Changes to a minibinder against an Amnibacterium RNA methyltransferase

The target is an RNA methyltransferase from Amnibacterium, or possibly one domain of it.

Target sequence: MADDPELAERVRALLRAVPDVVERRMFGSLGFLVGGVLRVGVGRHADHVMLARVPRSAEAAALVEPGVGRAIMRGRPVRGWLFLQDEAVASDDALARRVRLALDAEA

Starting minibinder sequence: MSENFDDFDLMDEETLEKILDFIIRSYGTAPFELLQYGWYYLLKKIEEALKNGADPKRVEEVKRRLDEAFDKAEELHRKYLEERRKKKQ

Predicted structure:
């Protein structure tokens, strides 16, 4: 199953007060763009349910957390992005932290 | 509600051709990272097709064609960004 509407709604709620949010669907994933920049993607895959930007300064610390992985796109690691498993976004506090970091990340 | 997915059959040739064309023509669009994220969704659809009894030779053909389309799109995107930088100078 590629989409996760419950997780998408939780992200949407966290972005309610953020200006210039646009949602874009692509291949069963839902992207949240802020000011034209993709910050969060939601889509259930075998090894993650969310894609999120991460500030360079926070990337290494995030990667050692449970359920947090390096984004790998077609066999290549992609710095500045995280793959997040259910565990990493299970609580509202954890999800809020991920979204806040994604909003703070370098464009 | 929770069933609102992009539901399509990658083994259907007409559908596949539309998806391949979309991938190749997406260079230079925002957000290209969402397109790259879509690769994992497409891999999942391929794996599901194989588990549901699709011909393994057809599955490999579809995966190869998708991979080639992403390779092409990545190259075109790289060229687009280079040309955009030159125009800003």
């Amino acid at each position: 199953m590629a989409d996760d509407p419950e997780l998408a709604e939780r992200v949407r709620a966290l972005l309610r007060a953020v200006p210039d949010v646009v949602e874009r669907r692509m291949f069963g994933s839902l992207g949240f763009l802020v000011g034209g920049v993709l910050r969060v993607g939601v889509g259930r895959h075998a090894d993650h349910v969310m894609l999120a930007r991460v500030p360079r300064s926070a990337e290494a610390a995030a990667l050692v957390e449970p359920g947090v992985g390096r984004a790998i796109m077609r066999g290549r690691p992609v710095r500045g992005w995280l793959f997040l498993q259910d565990e990493a976004v299970a609580s509202d506090d954890a999800l809020a932290r991920r979204v806040r970091l994604a909003l703070d990340a370098e464009a | 509600m929770s069933e609102n997915f992009d539901d399509f059959d990658l083994m259907d040739e007409e559908t596949l051709e539309k998806i391949l064309d979309f991938i190749i023509r997406s260079y230079g669009t925002a957000p290209f990272e969402l397109l790259q994220y879509g690769w994992y969704y497409l891999l999942k659809k391929i794996e599901e097709a194989l588990k549901n009894g699709a011909d393994p030779k057809r599955v490999e053909e579809v995966k190869r064609r998708l991979d080639e389309a992403f390779d092409k799109a990545e190259e075109l995107h790289r060229k687009y960004l280079e040309e955009r930088r030159k125009k800003k100078q």

All structures and binding outcomes here are computational predictions, and none has been measured experimentally.

Design 1 applies p.Tyr40Glu/p.Asp71Ala to the starting binder. Tyr40 lies against target His45, His48, Ile72, Met73 and Phe83 and hydrogen-bonds to the Ile72 backbone, while Asp71 forms a salt bridge with target Arg74. Predicted affinity is essentially unchanged, so neither change is kept. Glu40 finds no stable partner and Ala71 only grazes Arg74, but binder Phe8 now meets target Phe27, which may offset the losses.

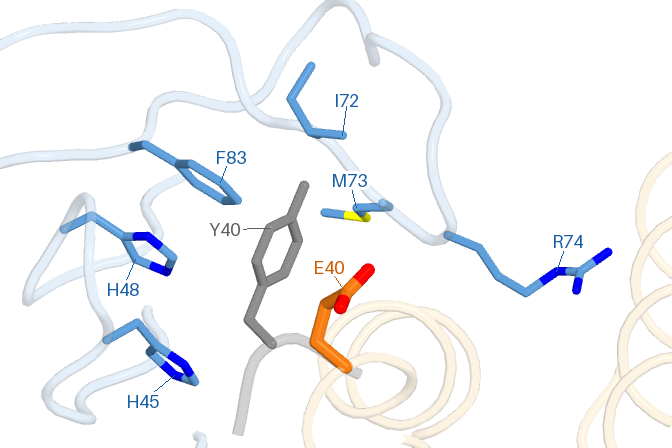
The p.Tyr40Glu site, with the old side chain in gray, the new one in orange and target residues, including His45, His48 and Ile72, in blue. Throughout, dashed lines are the polar contacts of just the one model drawn; some don't hold up in repeat predictions, and the text doesn't count them.

Design 2 carries p.Tyr37Phe/p.Trp39Phe. Binder Tyr37 sits among target Ser29, Gly41, His45, His48, Leu51 and Phe83 and hydrogen-bonds to the Gly43 backbone; Trp39 rests on target Arg74. The pair is predicted to be harmless but brings no gain and is dropped. Phe39 keeps Arg74, while Phe37 contacts target Leu51, Ala71, Met73, Trp81 and Phe83. This more hydrophobic packing may compensate for the missing hydrogen bond.

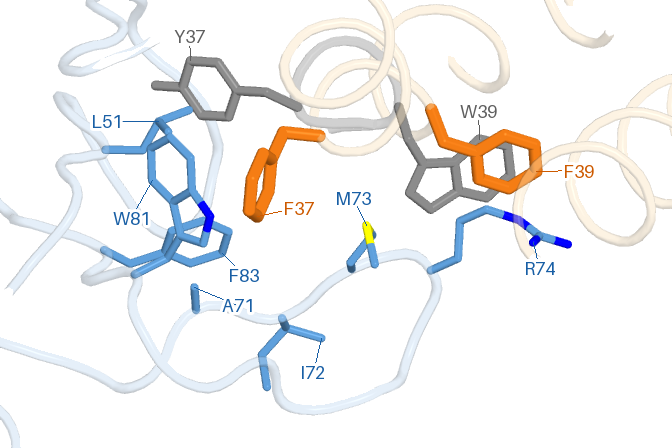
The p.Tyr37Phe/p.Trp39Phe sites with target Leu51, Met73, Arg74, Trp81 and Phe83.

In design 3, p.Ser2Ala/p.Asp67Gly alters a binder loop serine with no lasting target contact and a fourth-helix aspartate that holds target Arg74 through a salt bridge and a backbone hydrogen bond. Predicted affinity falls, and the binder cannot be placed reliably. Glycine removes the charge and may loosen the helix, although its effect is not separated from that of Ala2.

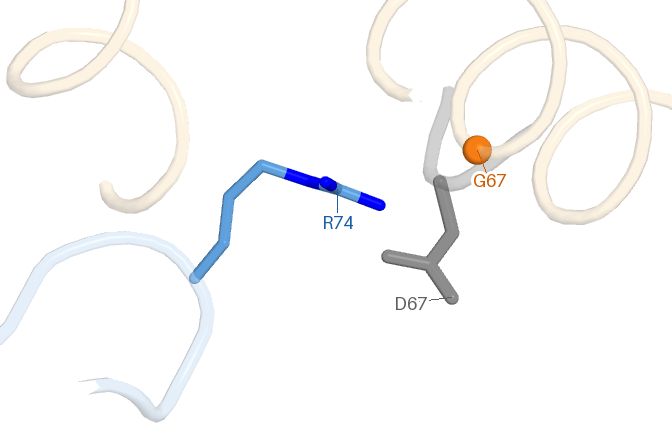
The p.Asp67Gly site with target Arg74.

Design 4 introduces p.Asp6Trp/p.Glu48Arg. Binder Asp6 only brushes target Arg25, and Glu48 has no consistent target partner. It underperforms the starting binder in silico. Its binding mode is uncertain, so contacts offer no explanation, though losing acidic groups may be unfavorable near an arginine-rich site.

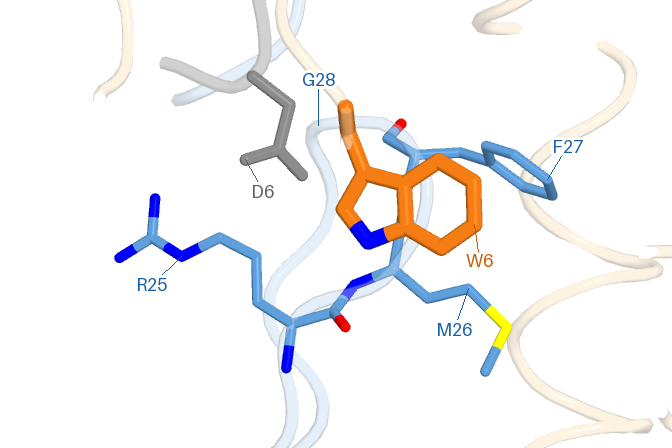
The p.Asp6Trp variant laid onto the earlier pose, with target Arg25, Met26, Phe27 and Gly28.

Design 5, p.Pro31Trp/p.Tyr41Leu, changes the binder's third helix, where Pro31 touches target Arg24 and Leu33, and Tyr41 touches target Phe27 and Gly28. The predicted effect is neutral, and the starting binder is retained. The binder shifts, leaving Trp31 without a steady contact and Leu41 against target Met26, Phe27 and His45. The rearrangement appears to trade some contacts for others of similar value.

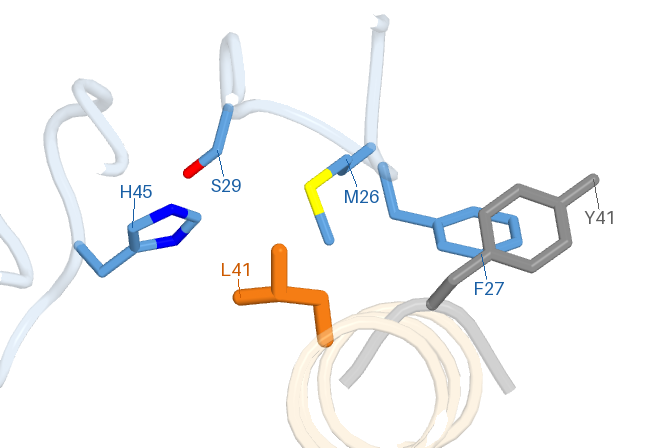
The p.Tyr41Leu site with target Met26, Phe27, Ser29 and His45, the old binder laid onto the new pose.

Design 6 combines p.Tyr37His/p.Leu42His. Binder Tyr37 occupies the pocket containing target Leu51 and Phe83, and Leu42 leans on target Phe27. This design is predicted to bind worse than the start. No dependable complex emerges; polar histidines may suit these hydrophobic contacts poorly, but either change could be responsible.

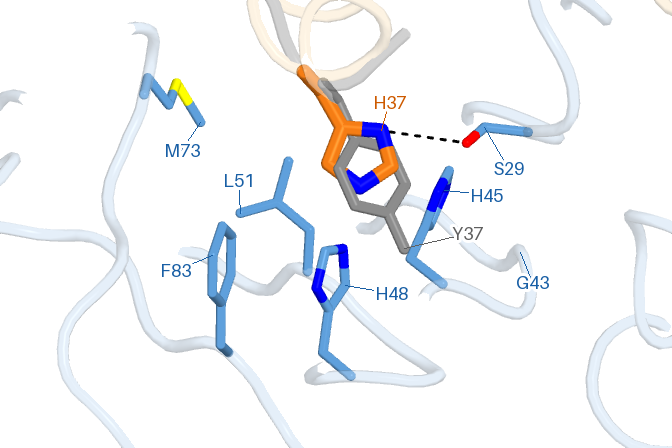
The p.Tyr37His site with target Gly43, His45, His48, Leu51 and Phe83.

In design 7, p.Phe70Leu/p.Glu74Arg replaces two binder partners of target Arg74: Phe70 packs against it and Glu74 pairs with its charge. The predicted effect is negative, so the starting binder remains the best design so far. The pose is unresolved. Removing an aromatic face and placing a positive charge beside the target arginine could both contribute.

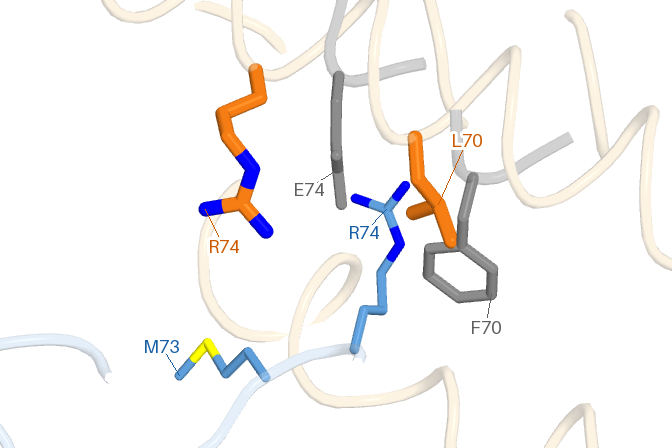
The p.Phe70Leu/p.Glu74Arg sites with target Met73 and Arg74.

Design 8 carries p.Gln36Arg/p.Tyr41His. Binder Gln36 makes marginal contact with target Met73, and Tyr41 covers target Phe27 and Gly28. Predicted affinity rises, and both changes are carried forward. Arg36 now packs against Met73, perhaps through its longer aliphatic stem, while His41 preserves the tyrosine's contacts with a smaller ring. Binder Glu33 loses target Trp81, and binder Glu74 loses its bridge to target Arg74. Neither change can be credited alone.

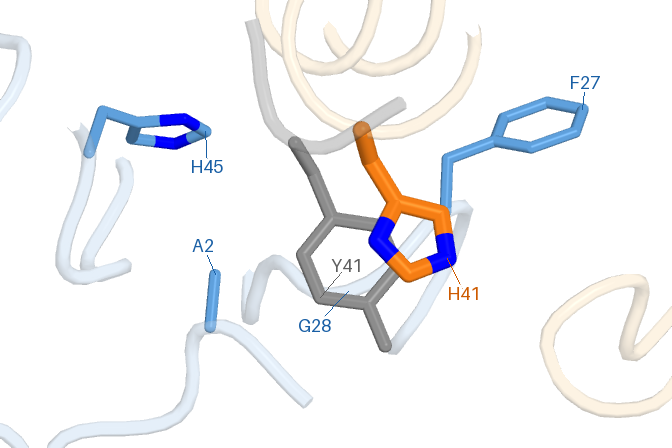
The p.Tyr41His site with target Phe27, Gly28 and His45.

Design 9 adds p.Pro31Glu to design 8, in which binder Pro31 rests against target Arg24. The change is predicted to be helpful, making this the best design so far. Glu31 only skims target Arg24, Met26 and Leu33. Elsewhere, binder Asp71 gains a salt bridge to target Arg76, Leu34 reaches target Leu30, and Glu33 exchanges its bridge to target Arg53 for packing on Trp81. An acid near Arg24 may be electrostatically favorable, but the contacts do not settle the cause.

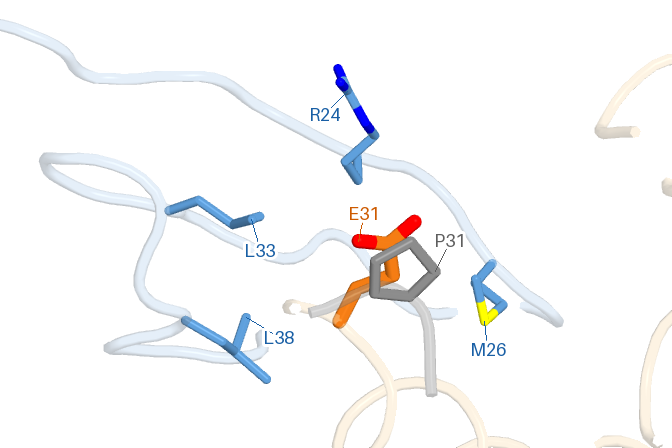
The p.Pro31Glu site with target Arg24, Met26, Leu33 and Leu38.

Design 10 makes the single change p.Phe22Ile in the binder's second helix, where the ring lies against target Met26 and Phe27. Predicted affinity falls sharply relative to design 9. Ile22 has no persistent target contact, and a new salt bridge from binder Glu31 to target Arg24 does not compensate. The shorter, branched side chain probably cannot reach this hydrophobic patch.

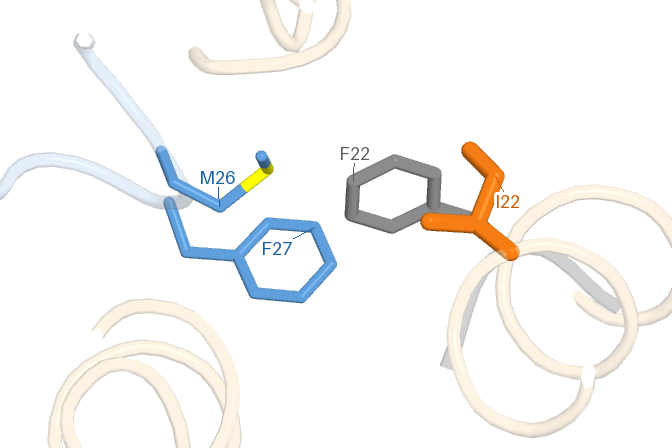
The p.Phe22Ile site with target Met26 and Phe27.

Design 11 introduces p.Glu33Lys/p.Tyr40Arg. Binder Glu33 touches target Trp81; Tyr40 contacts target His45, His48 and Phe83 and bonds to the Ile72 backbone. The variant underperforms design 9 in silico. Lys33 lies against target Leu38, Met73 and Trp81, and Arg40 gains a salt bridge to target Asp47, but the hydrogen bonds to the target's Ile72 and Gly43 backbones disappear. Those losses, or a positive charge near target Arg53, may outweigh the new contacts.

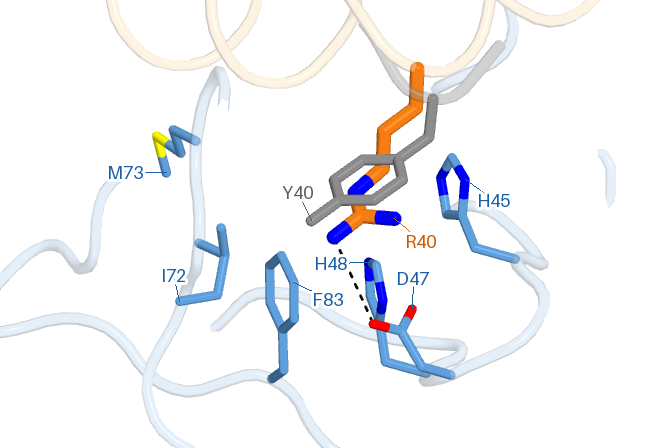
The p.Tyr40Arg site with target His45, Asp47, His48, Ile72 and Phe83.

In design 12, p.Asp6Glu lengthens a binder side chain that forms a salt bridge with target Arg25 in design 9. The change is predicted to be harmful and is not kept. Glu6 instead touches target Met1 and hydrogen-bonds to its backbone. The extra methylene seems to carry the same charge away from a more useful partner.

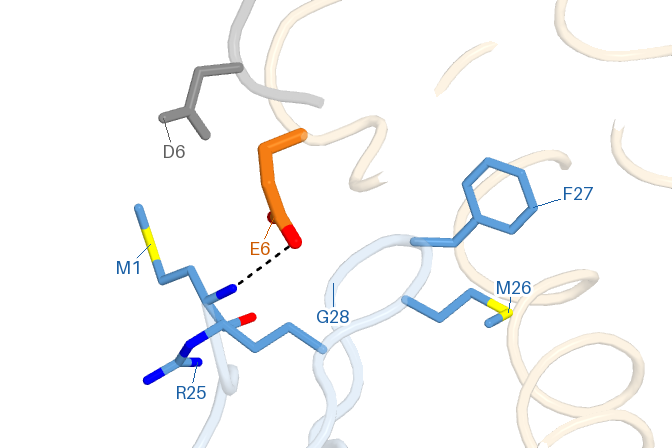
The p.Asp6Glu site with target Met1 and Arg25, the old binder laid onto the new pose.

Design 13 combines p.Leu34Phe/p.Glu74Asp. Binder Leu34 nestles against target Met26, Ser29, Leu30 and Gly31, while Glu74 bridges to target Arg74 and Arg76. It is predicted to bind far worse than design 9 and has no trustworthy pose. Phenylalanine may be too bulky against the target strands, or aspartate too short for the arginines, or both.

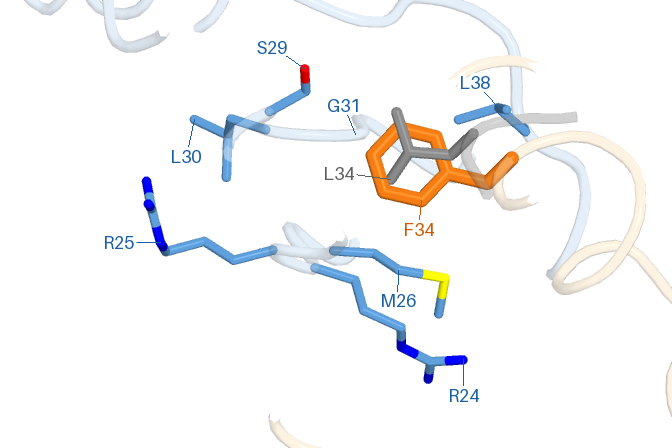
The p.Leu34Phe site with target Met26, Ser29, Leu30 and Gly31.

Design 14 carries p.Phe5Gln/p.Phe70Tyr. Binder Phe5 contacts target Phe27, and Phe70 contacts target Arg74. It outperforms design 9 in silico and becomes the best design so far. Gln5 lies against target Arg25, while Tyr70 stays on Arg74. Binder Ala30 gains target Leu33, and Glu33 recovers its bridge to target Arg53, although Phe22 and Tyr40 lose target Phe27 and His48, respectively. More polar side chains may suit the two arginines, but this pair alone cannot show which matters.

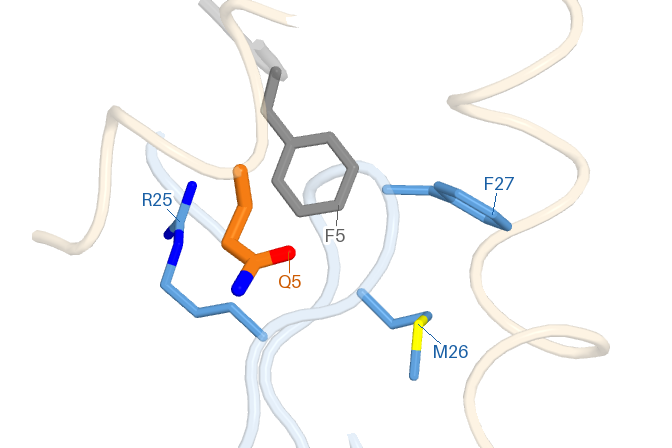
The p.Phe5Gln site with target Arg25, Met26 and Phe27.

Design 15 applies p.Phe22Asp/p.Tyr70Phe to design 14, where binder Phe22 rests on target Met26 and Tyr70 on target Arg74. The predicted effect is strongly negative. Phe70 keeps its contact, but Asp22 disengages, and binder Tyr37 loses its bond to the target Gly43 backbone. Like isoleucine, aspartate probably cannot replace the ring at position 22, though the reversion at position 70 may also contribute.

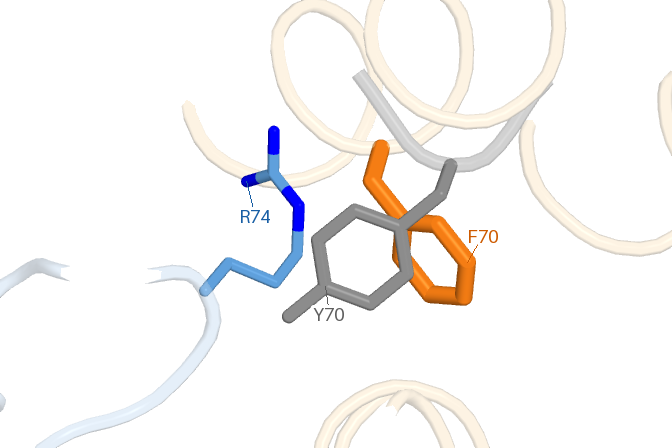
The p.Tyr70Phe site with target Arg74.

Design 16 contains only p.Tyr40Leu, at a binder position that contacts target His45 in design 14. Predicted affinity falls steeply. Leu40 still touches His45, but binder Tyr37 loses a backbone hydrogen bond with that histidine, and Glu74 loses its bridge to target Arg76. Tyrosine may help seat the helix in this background. That would not be a universal requirement, since glutamate was tolerated alongside another change in design 1.

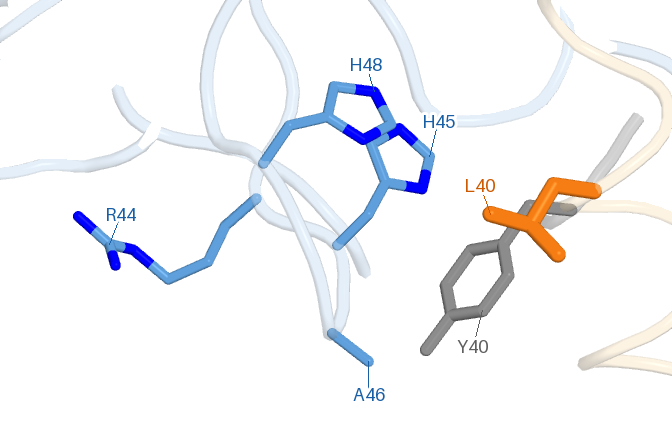
The p.Tyr40Leu site with target Arg44, His45, Ala46 and His48.

In design 17, p.Tyr40Leu/p.Tyr70Phe replaces the binder tyrosines facing target His45 and Arg74. It underperforms design 14 by a wide margin in silico. Both replacements keep those partners, but binder Tyr37 loses its bond to target Gly43 and alters its bonding to His45. Added contacts with target Phe27 apparently do not make up for the disturbance.

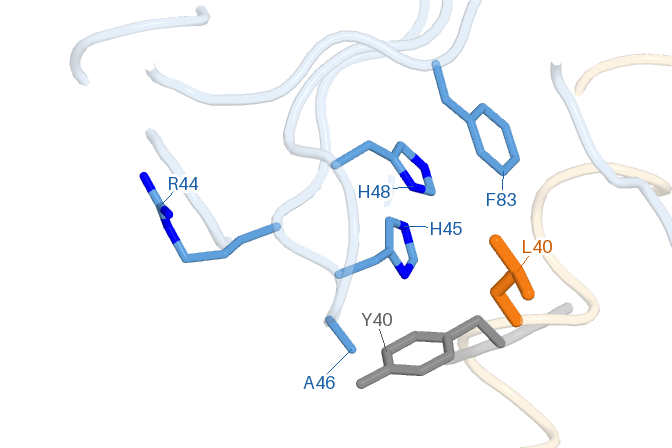
The p.Tyr40Leu site with target Arg44, His45, His48 and Phe83.

Design 18 introduces p.Trp39Phe/p.Tyr40Leu at neighboring binder residues that touch target Arg74 and His45, respectively. The pair is predicted to be very harmful relative to design 14. Phe39 retains Arg74, whereas Leu40 makes only glancing contacts, and binder Tyr37 loses target Phe83 and its backbone bond with His45. Leu40 is the likelier cause, given its effect alone.

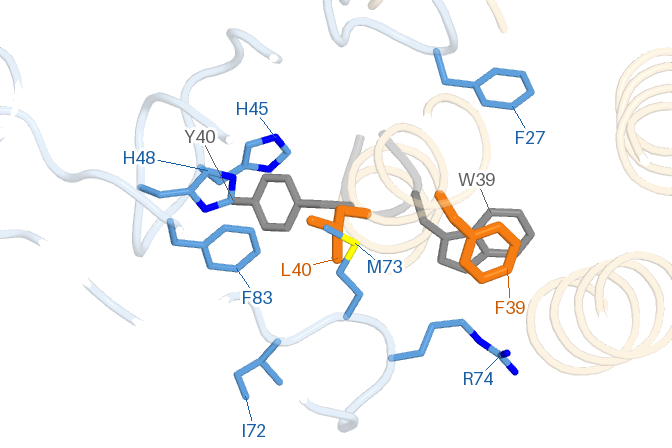
The p.Trp39Phe/p.Tyr40Leu sites with target His45, His48, Met73, Arg74 and Phe83.

Design 19 makes p.Tyr70Phe alone, removing the hydroxyl from the binder ring that lies on target Arg74. It is predicted to bind much worse than design 14. Phe70 still meets Arg74, while distant contacts shift both ways: binder Ala30 loses target Leu33, for example, and Tyr40 regains its bond to target Ile72. The comparison supports a role for Tyr70 in the gain of design 14. A phenol may pair better with the guanidinium group, but the direct contacts do not explain the difference.

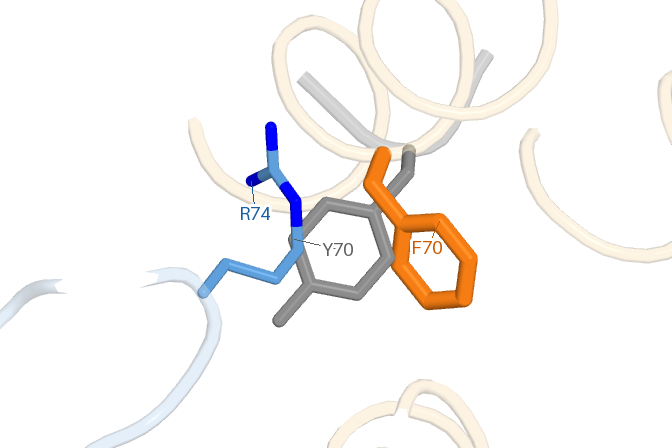
The p.Tyr70Phe site beside target Arg74.

The best design overall is design 14, which carries p.Phe5Gln/p.Pro31Glu/p.Gln36Arg/p.Tyr41His/p.Phe70Tyr. It is predicted to bind far better than the starting binder, and its interface is modelled with confidence.

Final sequence: MSENQDDFDLMDEETLEKILDFIIRSYGTAEFELLRYGWYHLLKKIEEALKNGADPKRVEEVKRRLDEAYDKAEELHRKYLEERRKKKQ

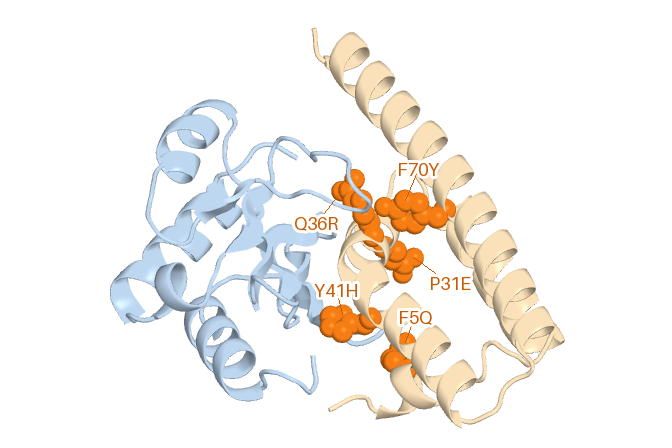
The whole final complex, with the target in pale blue, the binder in pale orange and side chains that differ from the start as orange spheres.

The predictions favor a binder that covers target Met26 and Phe27 with hydrophobic side chains, supplied here by Phe8, Phe22, Leu34, Leu35 and Leu42, with His41 alongside. Binder position 22 does best with its aromatic ring. On the third helix, Tyr37 fills the pocket formed by target His45, His48, Leu51 and Phe83 and bonds to the Gly43 backbone, although phenylalanine at binder positions 37 and 39 is tolerated in the starting background. In the final background, binder Tyr40 is strongly preferred over leucine.

Around this core, the predictions favor acidic and aromatic partners for the target's arginines. In the final model, binder Glu31 pairs with target Arg24, Glu33 with Arg53 and Glu74 with Arg76, while binder Asp67, Asp71, Trp39 and Tyr70 surround target Arg74. Glutamate at position 31 and tyrosine at position 70 are each supported by a single change, whereas Gln5, Arg36 and His41 entered only in pairs. The clearest binder changes to avoid are shortening Phe22, putting leucine at position 40, removing the Tyr70 hydroxyl and lengthening Asp6. Paired changes also argue, less decisively, against replacing interface acids with bases, enlarging Leu34, placing glycine at position 67 and introducing histidines at positions 37 and 42.